# Tuning a nanobody against a PqqD family chaperone

The target is a PqqD family peptide modification chaperone from Halomonas.

Target sequence: MQKQLDISCCVQRAVSPLSSQVGDDLVLLSVERGMYYGVPVVGRRIWELMDKQVAISAICDQLMREFTVDRDTCENQVLDFIGQLEEEKLVKLVVSI

Starting nanobody, numbered sequentially along the chain: EVQLVESGGGLVQAGGSLRLSCAASGSISSDNPMGWYRQAPGKQRVVVASIEGDGRTDYSNSVKGRFTISRDNAKNTVYLQMNSLKPEDTAVYYCWLQATAFLFYWGQGTQVTVSS

Co-folded model of the target and the binder:
Amino acid sequence: MQKQLDISCCVQRAVSPLSSQVGDDLVLLSVERGMYYGVPVVGRRIWELMDKQVAISAICDQLMREFTVDRDTCENQVLDFIGQLEEEKLVKLVVSI
Amino acid sequence: EVQLVESGGGLVQAGGSLRLSCAASGSISSDNPMGWYRQAPGKQRVVVASIEGDGRTDYSNSVKGRFTISRDNAKNTVYLQMNSLKPEDTAVYYCWLQATAFLFYWGQGTQVTVSS
Repeated sequence: MQKQLDISCCVQRAVSPLSSQVGDDLVLLSVERGMYYGVPVVGRRIWELMDKQVAISAICDQLMREFTVDRDTCENQVLDFIGQLEEEKLVKLVVSI
Repeated sequence: EVQLVESGGGLVQAGGSLRLSCAASGSISSDNPMGWYRQAPGKQRVVVASIEGDGRTDYSNSVKGRFTISRDNAKNTVYLQMNSLKPEDTAVYYCWLQATAFLFYWGQGTQVTVSS
């Protein structure tokens, strides 16, 4: 089932990928897909924030406290990132009513 | 599912040439930036070259004038033509594709060894 992401969605990182830090970057390995993923510093921070279930809007709020970015750019880039991670089955979506 | 398959590495004498290829498949767009990193033994991974979806290219200073990056959007394949190779070009060369601002896909790497 394809789910349309918006900032109100809650997400949590999947437990299945292996992770390792290489320099300042995070590297993910999906054993299921046999694929490596590079995640630079800001993405690594998002990955850390998804350790427990969290709203995407809350991720954006936290990133704006830690980095210099406008709200629209933050939301668009975070949604793009999390959407691609969900497509790769590295993130789970939790629907809230 | 995205996959990157590199080829073209090998052993070459200084002054020689090699052409690396990286074929991308899966749910990707010709607009995604692609490029190459390299990592020499005991060193950090460094950028070599990049090509944007619109064809704009960028090179590290150490390879400008010797290396050329190009892409064939019909095949979703990026190439790195390496001329006038030097021993310091010896490294594992990794293809990458940038899916979003914070997510890159990496290939497994191909070894390039330049003998003096």

All structures and binding changes here are computed predictions, not lab measurements.

## 1. p.Thr100Met

The binder's Thr100, in the CDR3 loop, rests against Asp80 and Phe81 on a target helix. Incorporating p.Thr100Met is predicted to reduce affinity sharply.

The model cannot place this candidate reliably on the target. Methionine's longer side chain may not fit where the compact threonine does.

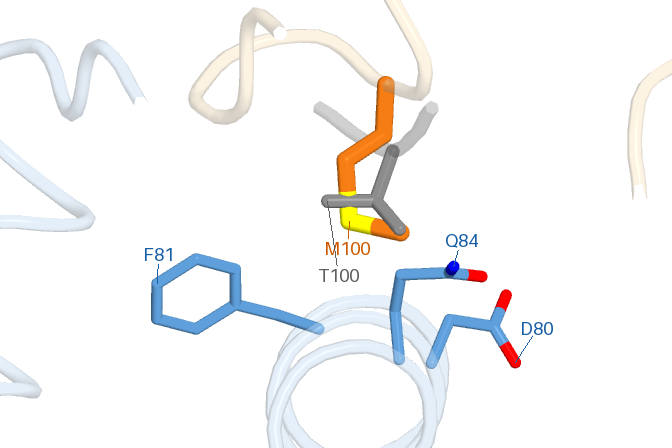
The p.Thr100Met site near the target's Asp80, Phe81 and Gln84, with the old side chain gray, the new one orange and target residues blue. Here and below, any dashes link polar atoms that lie close in one sampled model; the discussion ignores those that don't recur across predictions.

## 2. p.Phe102Leu/p.Tyr105Val

In CDR3, Phe102 reaches the target's Val42, Gly43, Ile46, Gln77 and Phe81. The binder's Tyr105 touches the target's Met35, Tyr37 and Glu88 and hydrogen-bonds to Gln84 and Glu88. Judged against the starting design, this candidate's predicted hold is firmer, and both mutations carry forward.

Leu102 keeps the target's Val42 and Phe81, and Val105 only Tyr37. Elsewhere, the binder's Glu1 gains a salt bridge to the target's Lys89, its Trp106 meets Tyr37, and its Phe104 leaves Pro40. Smaller side chains may let the loop settle better, though this pair cannot show which mutation matters.

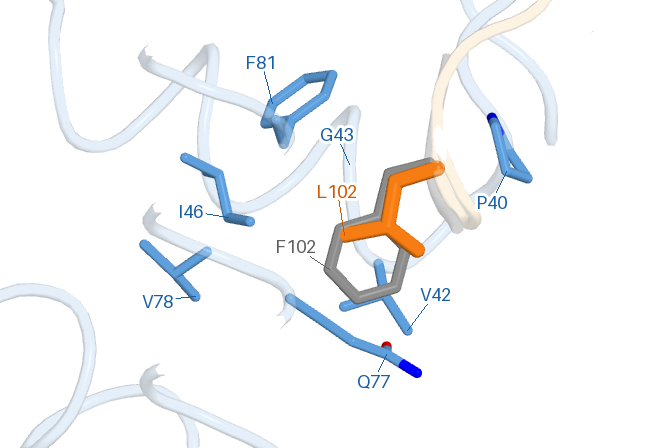
The p.Phe102Leu site with the target's Val42, Gly43, Ile46, Gln77 and Phe81.

## 3. p.Leu102Thr/p.Phe104Met

The binder's Leu102 touches the target's Val42 and Phe81, while its Phe104 lies against the target's Gly38, sharing a backbone hydrogen bond. Predicted binding after the double mutation is much weaker.

No dependable binding mode emerges. A short, polar threonine seems a poor match for a greasy patch, but the methionine could also contribute.

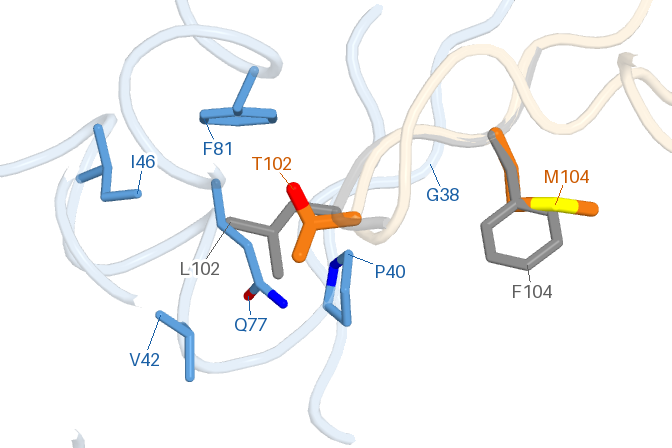
The p.Leu102Thr/p.Phe104Met sites with the target's Gly38, Pro40, Val42 and Phe81.

## 4. p.Gly53Ser

The binder's Gly53, in CDR2, has no consistent contact with the target. With p.Gly53Ser in place, modelled binding is stronger than for the best design so far, and the serine stays.

Ser53 makes no lasting contact either, and the binder's Glu1 loses its salt bridge to the target's Lys89. The contacts do not explain the gain.

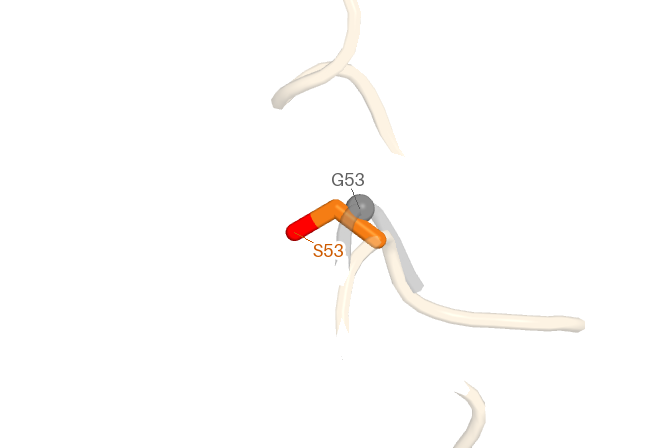
The p.Gly53Ser site, with no target residue close enough to be drawn.

## 5. p.Leu102Val

In the best design so far, Leu102 sits against the target's Val42, Gly43 and Phe81. Placed in that design, p.Leu102Val shifts predicted binding very unfavorably.

Val102 keeps Gly43 and Phe81 but loses Val42. Valine is still hydrophobic, but it is one carbon shorter and probably cannot span the patch.

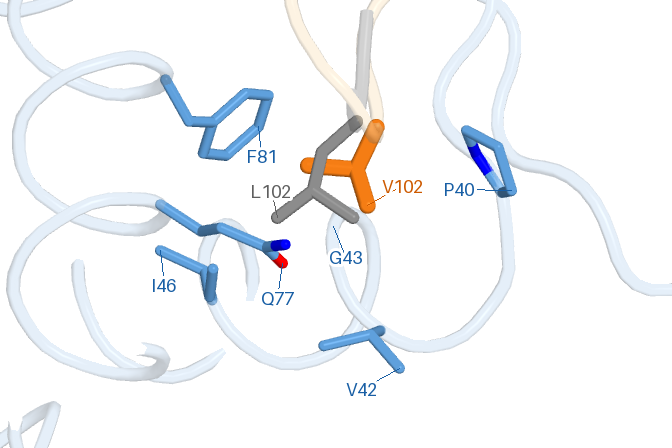
The p.Leu102Val site with the target's Val42, Gly43 and Phe81.

## 6. p.Leu103Gln

The binder's Leu103, also in CDR3, nestles among the target's Tyr37, Phe81, Gln84 and Leu85, between a strand and a helix. The computed verdict on p.Leu103Gln is greatly reduced binding.

The candidate's position on the target becomes uncertain. Burying a polar amide in this mostly hydrophobic pocket would likely cost hydrogen bonds to water with little in return.

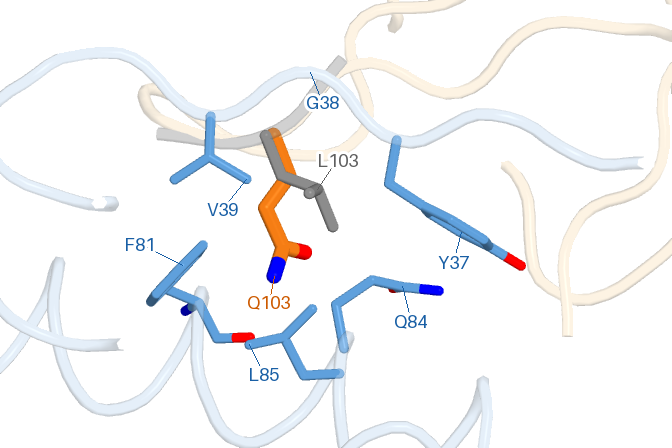
The p.Leu103Gln variant laid onto the earlier design's pose, with the target's Tyr37, Phe81, Gln84 and Leu85.

## 7. p.Leu102Asp

This mutation puts a negative charge where the binder's Leu102 meets the target's Val42, Gly43 and Phe81. Incorporating it is expected to reduce affinity substantially.

Like valine, Asp102 touches only Gly43 and Phe81, while the binder's Phe104 regains the target's Pro40. Aspartate is probably both too short and too polar for this surface.

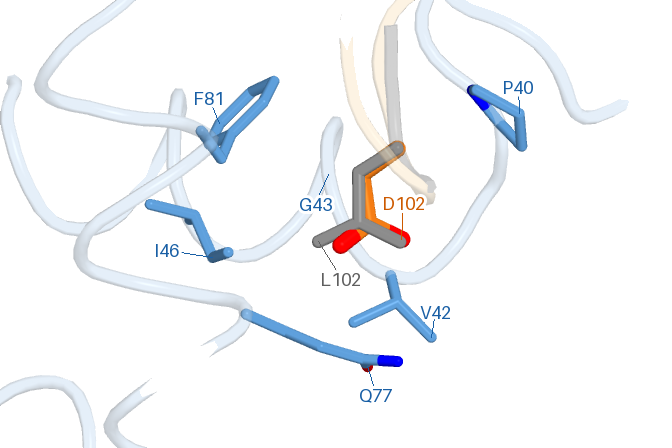
The p.Leu102Asp site with the target's Pro40, Val42, Gly43 and Phe81.

## 8. p.Leu103His

Histidine replaces the binder leucine held by the target's Tyr37, Phe81, Gln84 and Leu85. Judged against the best design so far, the candidate's modelled hold is far looser.

The prediction settles on no clear arrangement. A flat, polar ring presumably matches neither the pocket's shape nor its chemistry.

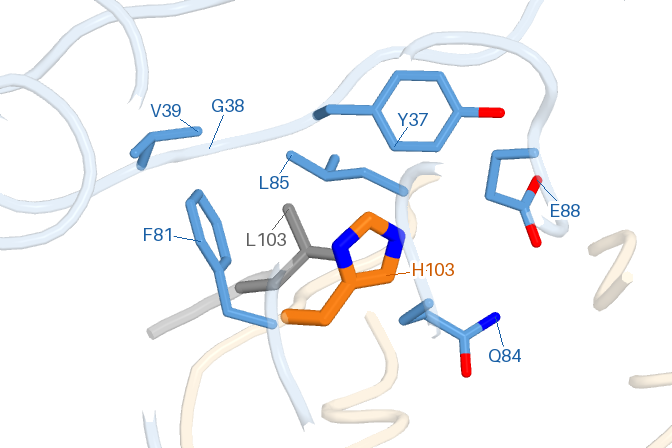
The p.Leu103His variant laid onto the earlier design's pose, with the target's Tyr37, Phe81, Gln84 and Leu85.

## 9. p.Leu102Val/p.Leu103Trp

These neighboring binder leucines share the target's Phe81, with Leu102 extending toward Val42 and Leu103 toward Tyr37 and Leu85. Binding after shrinking one and enlarging the other is predicted to be much weaker.

The model finds no trustworthy complex. Val102 already causes a large drop alone, so we can say only that tryptophan does not rescue it.

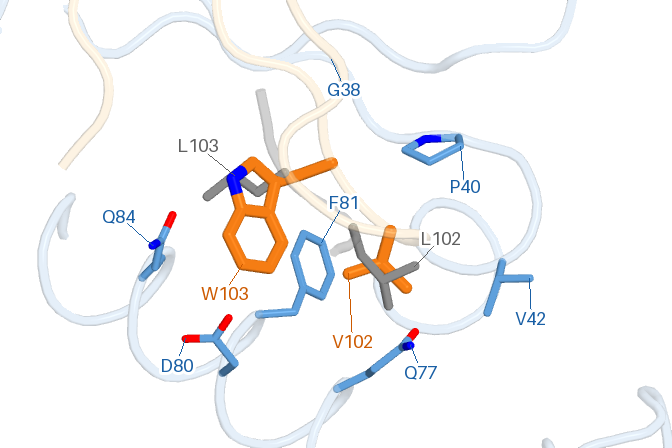
The p.Leu102Val/p.Leu103Trp sites with the target's Gly38, Val42, Phe81 and Gln84.

## 10. p.Leu103Phe

This swap keeps the binder's position 103 hydrophobic where leucine contacts the target's Tyr37, Phe81, Gln84 and Leu85. With p.Leu103Phe in place, computed binding is far weaker than for the best design so far.

Phe103 keeps all those partners and adds the target's Val39, Glu88 and Leu90. Touching more residues need not mean fitting better: the rigid ring may crowd a pocket suited to leucine.

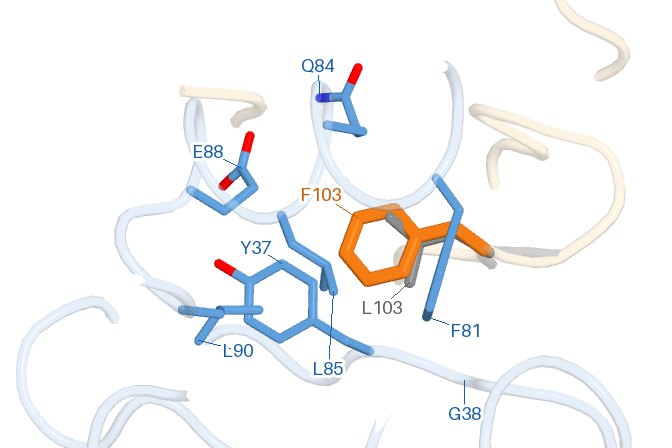
The p.Leu103Phe site with the target's Tyr37, Phe81, Gln84, Leu85, Glu88 and Leu90.

## 11. p.Phe104Leu

The binder's Phe104 now engages the target only through its backbone hydrogen bond with Gly38. Placed in the best design so far, p.Phe104Leu leaves predicted binding about where it was, and is not kept.

Leu104 preserves the bond and also leans on Gly38, while the binder's Glu1 regains its salt bridge to the target's Lys89. The backbone seems to do the work here, which would explain the tolerance.

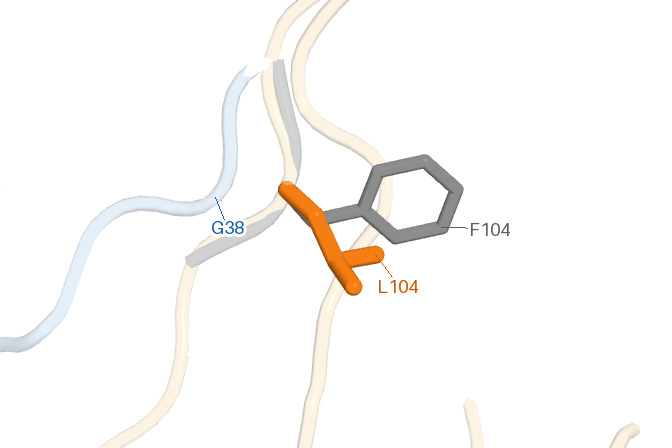
The p.Phe104Leu site beside the target's Gly38.

## 12. p.Leu103Tyr

Tyrosine takes the place of the binder's Leu103 amid the target's Tyr37, Phe81, Gln84 and Leu85. The modelled verdict is sharply reduced binding.

The candidate cannot be positioned with any certainty. Tyrosine plausibly combines phenylalanine's bulk with the cost of burying a polar group.

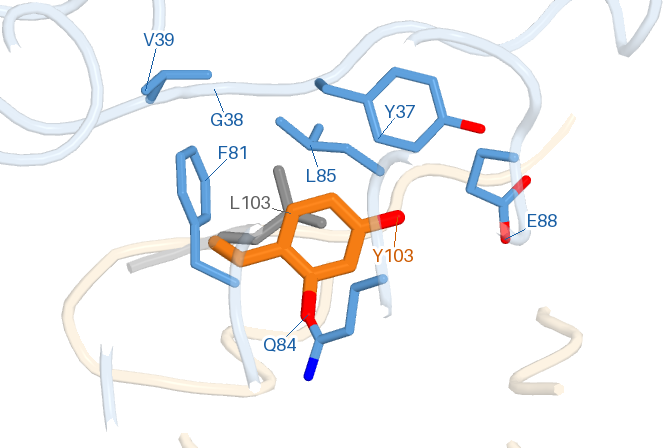
The p.Leu103Tyr site with the target's Tyr37, Phe81, Gln84 and Leu85.

## 13. p.Leu102Phe

This mutation restores the binder's original residue where Leu102 touches the target's Val42, Gly43 and Phe81. Incorporating it is predicted to reduce affinity, though less severely than valine or aspartate.

Phe102 again reaches the target's Ile46 and Gln77, and the binder's Phe104 recovers Pro40. The ring covers the patch but perhaps seats the loop less well. This isolated reversal suggests that leucine contributed to candidate 2's gain.

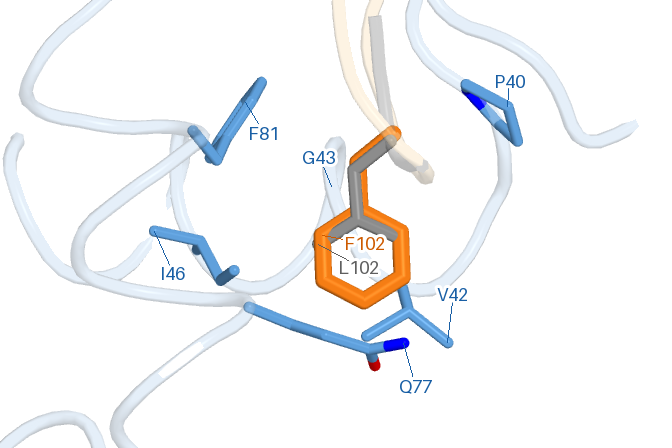
The p.Leu102Phe site with the target's Pro40, Val42, Gly43, Ile46, Gln77 and Phe81.

## 14. p.Ala99Ser/p.Val105Tyr

In CDR3, Ala99 touches the target's Gln84, and Val105 touches the target's Tyr37. Judged against the best design so far, this candidate's predicted hold is much looser.

Ser99 keeps Gln84, but the binder's Thr100 loses its own contact with that residue. Tyr105 meets the target's Met35, Tyr37, Gln84 and Glu88, restoring its original hydrogen bonds to the last two. Those bonds are evidently not enough, although either mutation could cause the drop.

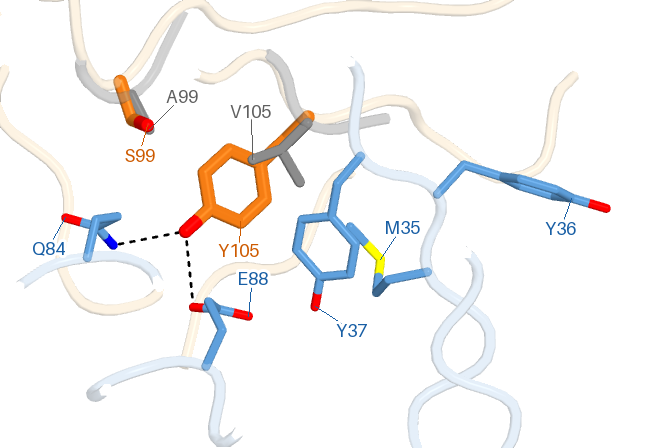
The p.Ala99Ser/p.Val105Tyr sites with the target's Met35, Tyr37, Gln84 and Glu88.

## 15. p.Val105Met

The binder's Val105 has just one partner, the target's Tyr37. Predicted binding after p.Val105Met is stronger, and this becomes the best design so far.

Met105 keeps Tyr37 and adds the target's Met35 and Glu88. A slim, flexible chain can probably cover this surface without the bulk of a ring.

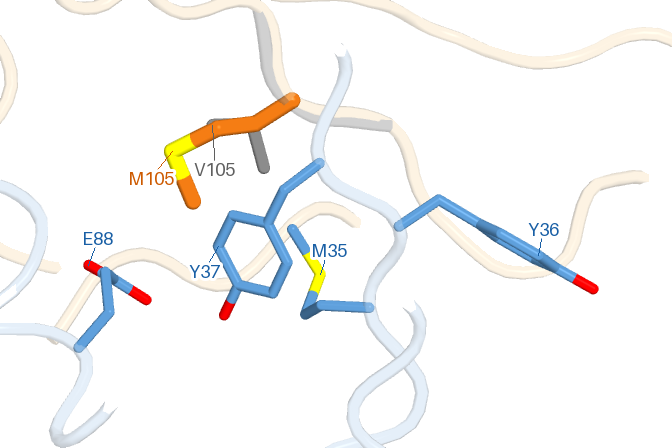
The p.Val105Met site with the target's Met35, Tyr36, Tyr37 and Glu88.

## 16. p.Met105Trp

The binder's Met105 lies across the target's Met35, Tyr37 and Glu88. With p.Met105Trp in place, binding is expected to be far weaker than for the best design so far.

Trp105 keeps those partners and adds the target's Gln84, and the binder's Phe104 picks up side contact with Gly38. However, the binder's Val2 loses a backbone hydrogen bond to the target's Arg33, its Ala99 loses Gln84, and its Thr100 loses Phe81. The large ring may push neighboring parts of the binder out of place.

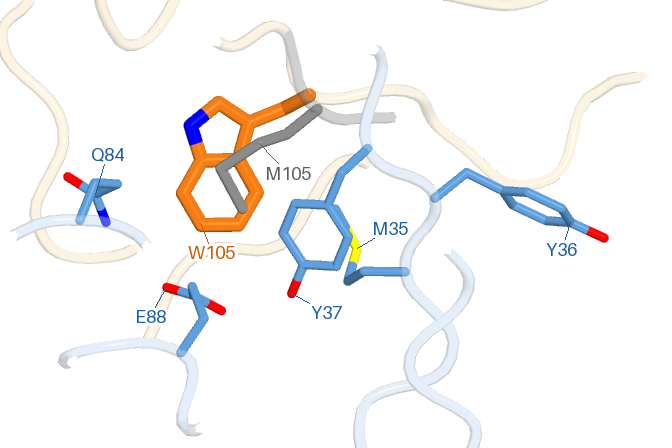
The p.Met105Trp site with the target's Met35, Tyr37, Gln84 and Glu88.

## What this target wants from a binder

The best design overall is candidate 15, carrying p.Gly53Ser/p.Phe102Leu/p.Tyr105Met. It has a confidently modelled interface and is predicted to bind far better than the starting nanobody.

Final sequence: EVQLVESGGGLVQAGGSLRLSCAASGSISSDNPMGWYRQAPGKQRVVVASIESDGRTDYSNSVKGRFTISRDNAKNTVYLQMNSLKPEDTAVYYCWLQATALLFMWGQGTQVTVSS

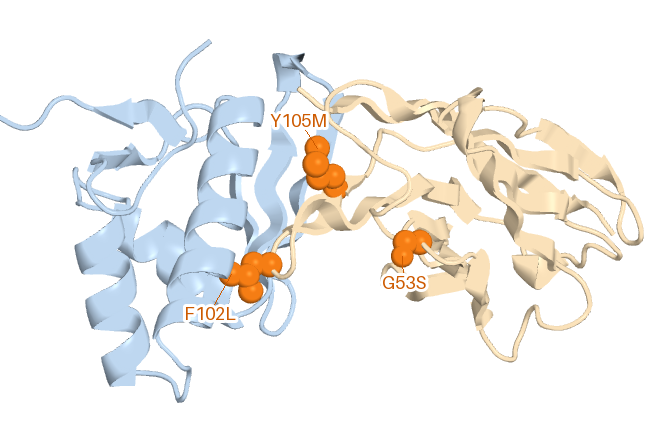
The final complex, with the target pale blue, the binder pale orange and side chains that differ from the start as orange spheres.

CDR3 carries most of the interface. The predictions favor leucine at binder position 102, against the target's Val42, Gly43 and Phe81, and at 103, among Tyr37, Phe81, Gln84 and Leu85. They favor flexible methionine at 105, across Met35, Tyr37 and Glu88, and threonine over methionine at 100. Serine at 53 also helps, for reasons that remain unclear.

The binder's Phe104 and framework Trp106 form backbone hydrogen bonds with the target's Gly38 and Tyr36, and position 104 accepts leucine about as well as phenylalanine. The binder's N-terminal Glu1 adds salt bridges to the target's Arg33 and Lys89.

The predictions argue against short or charged residues at binder position 102, polar ones at 103, and aromatic rings at 102, 103 and probably 105. At these positions, they favor a well-fitted, nonaromatic hydrophobic side chain over a larger one that touches more of the target.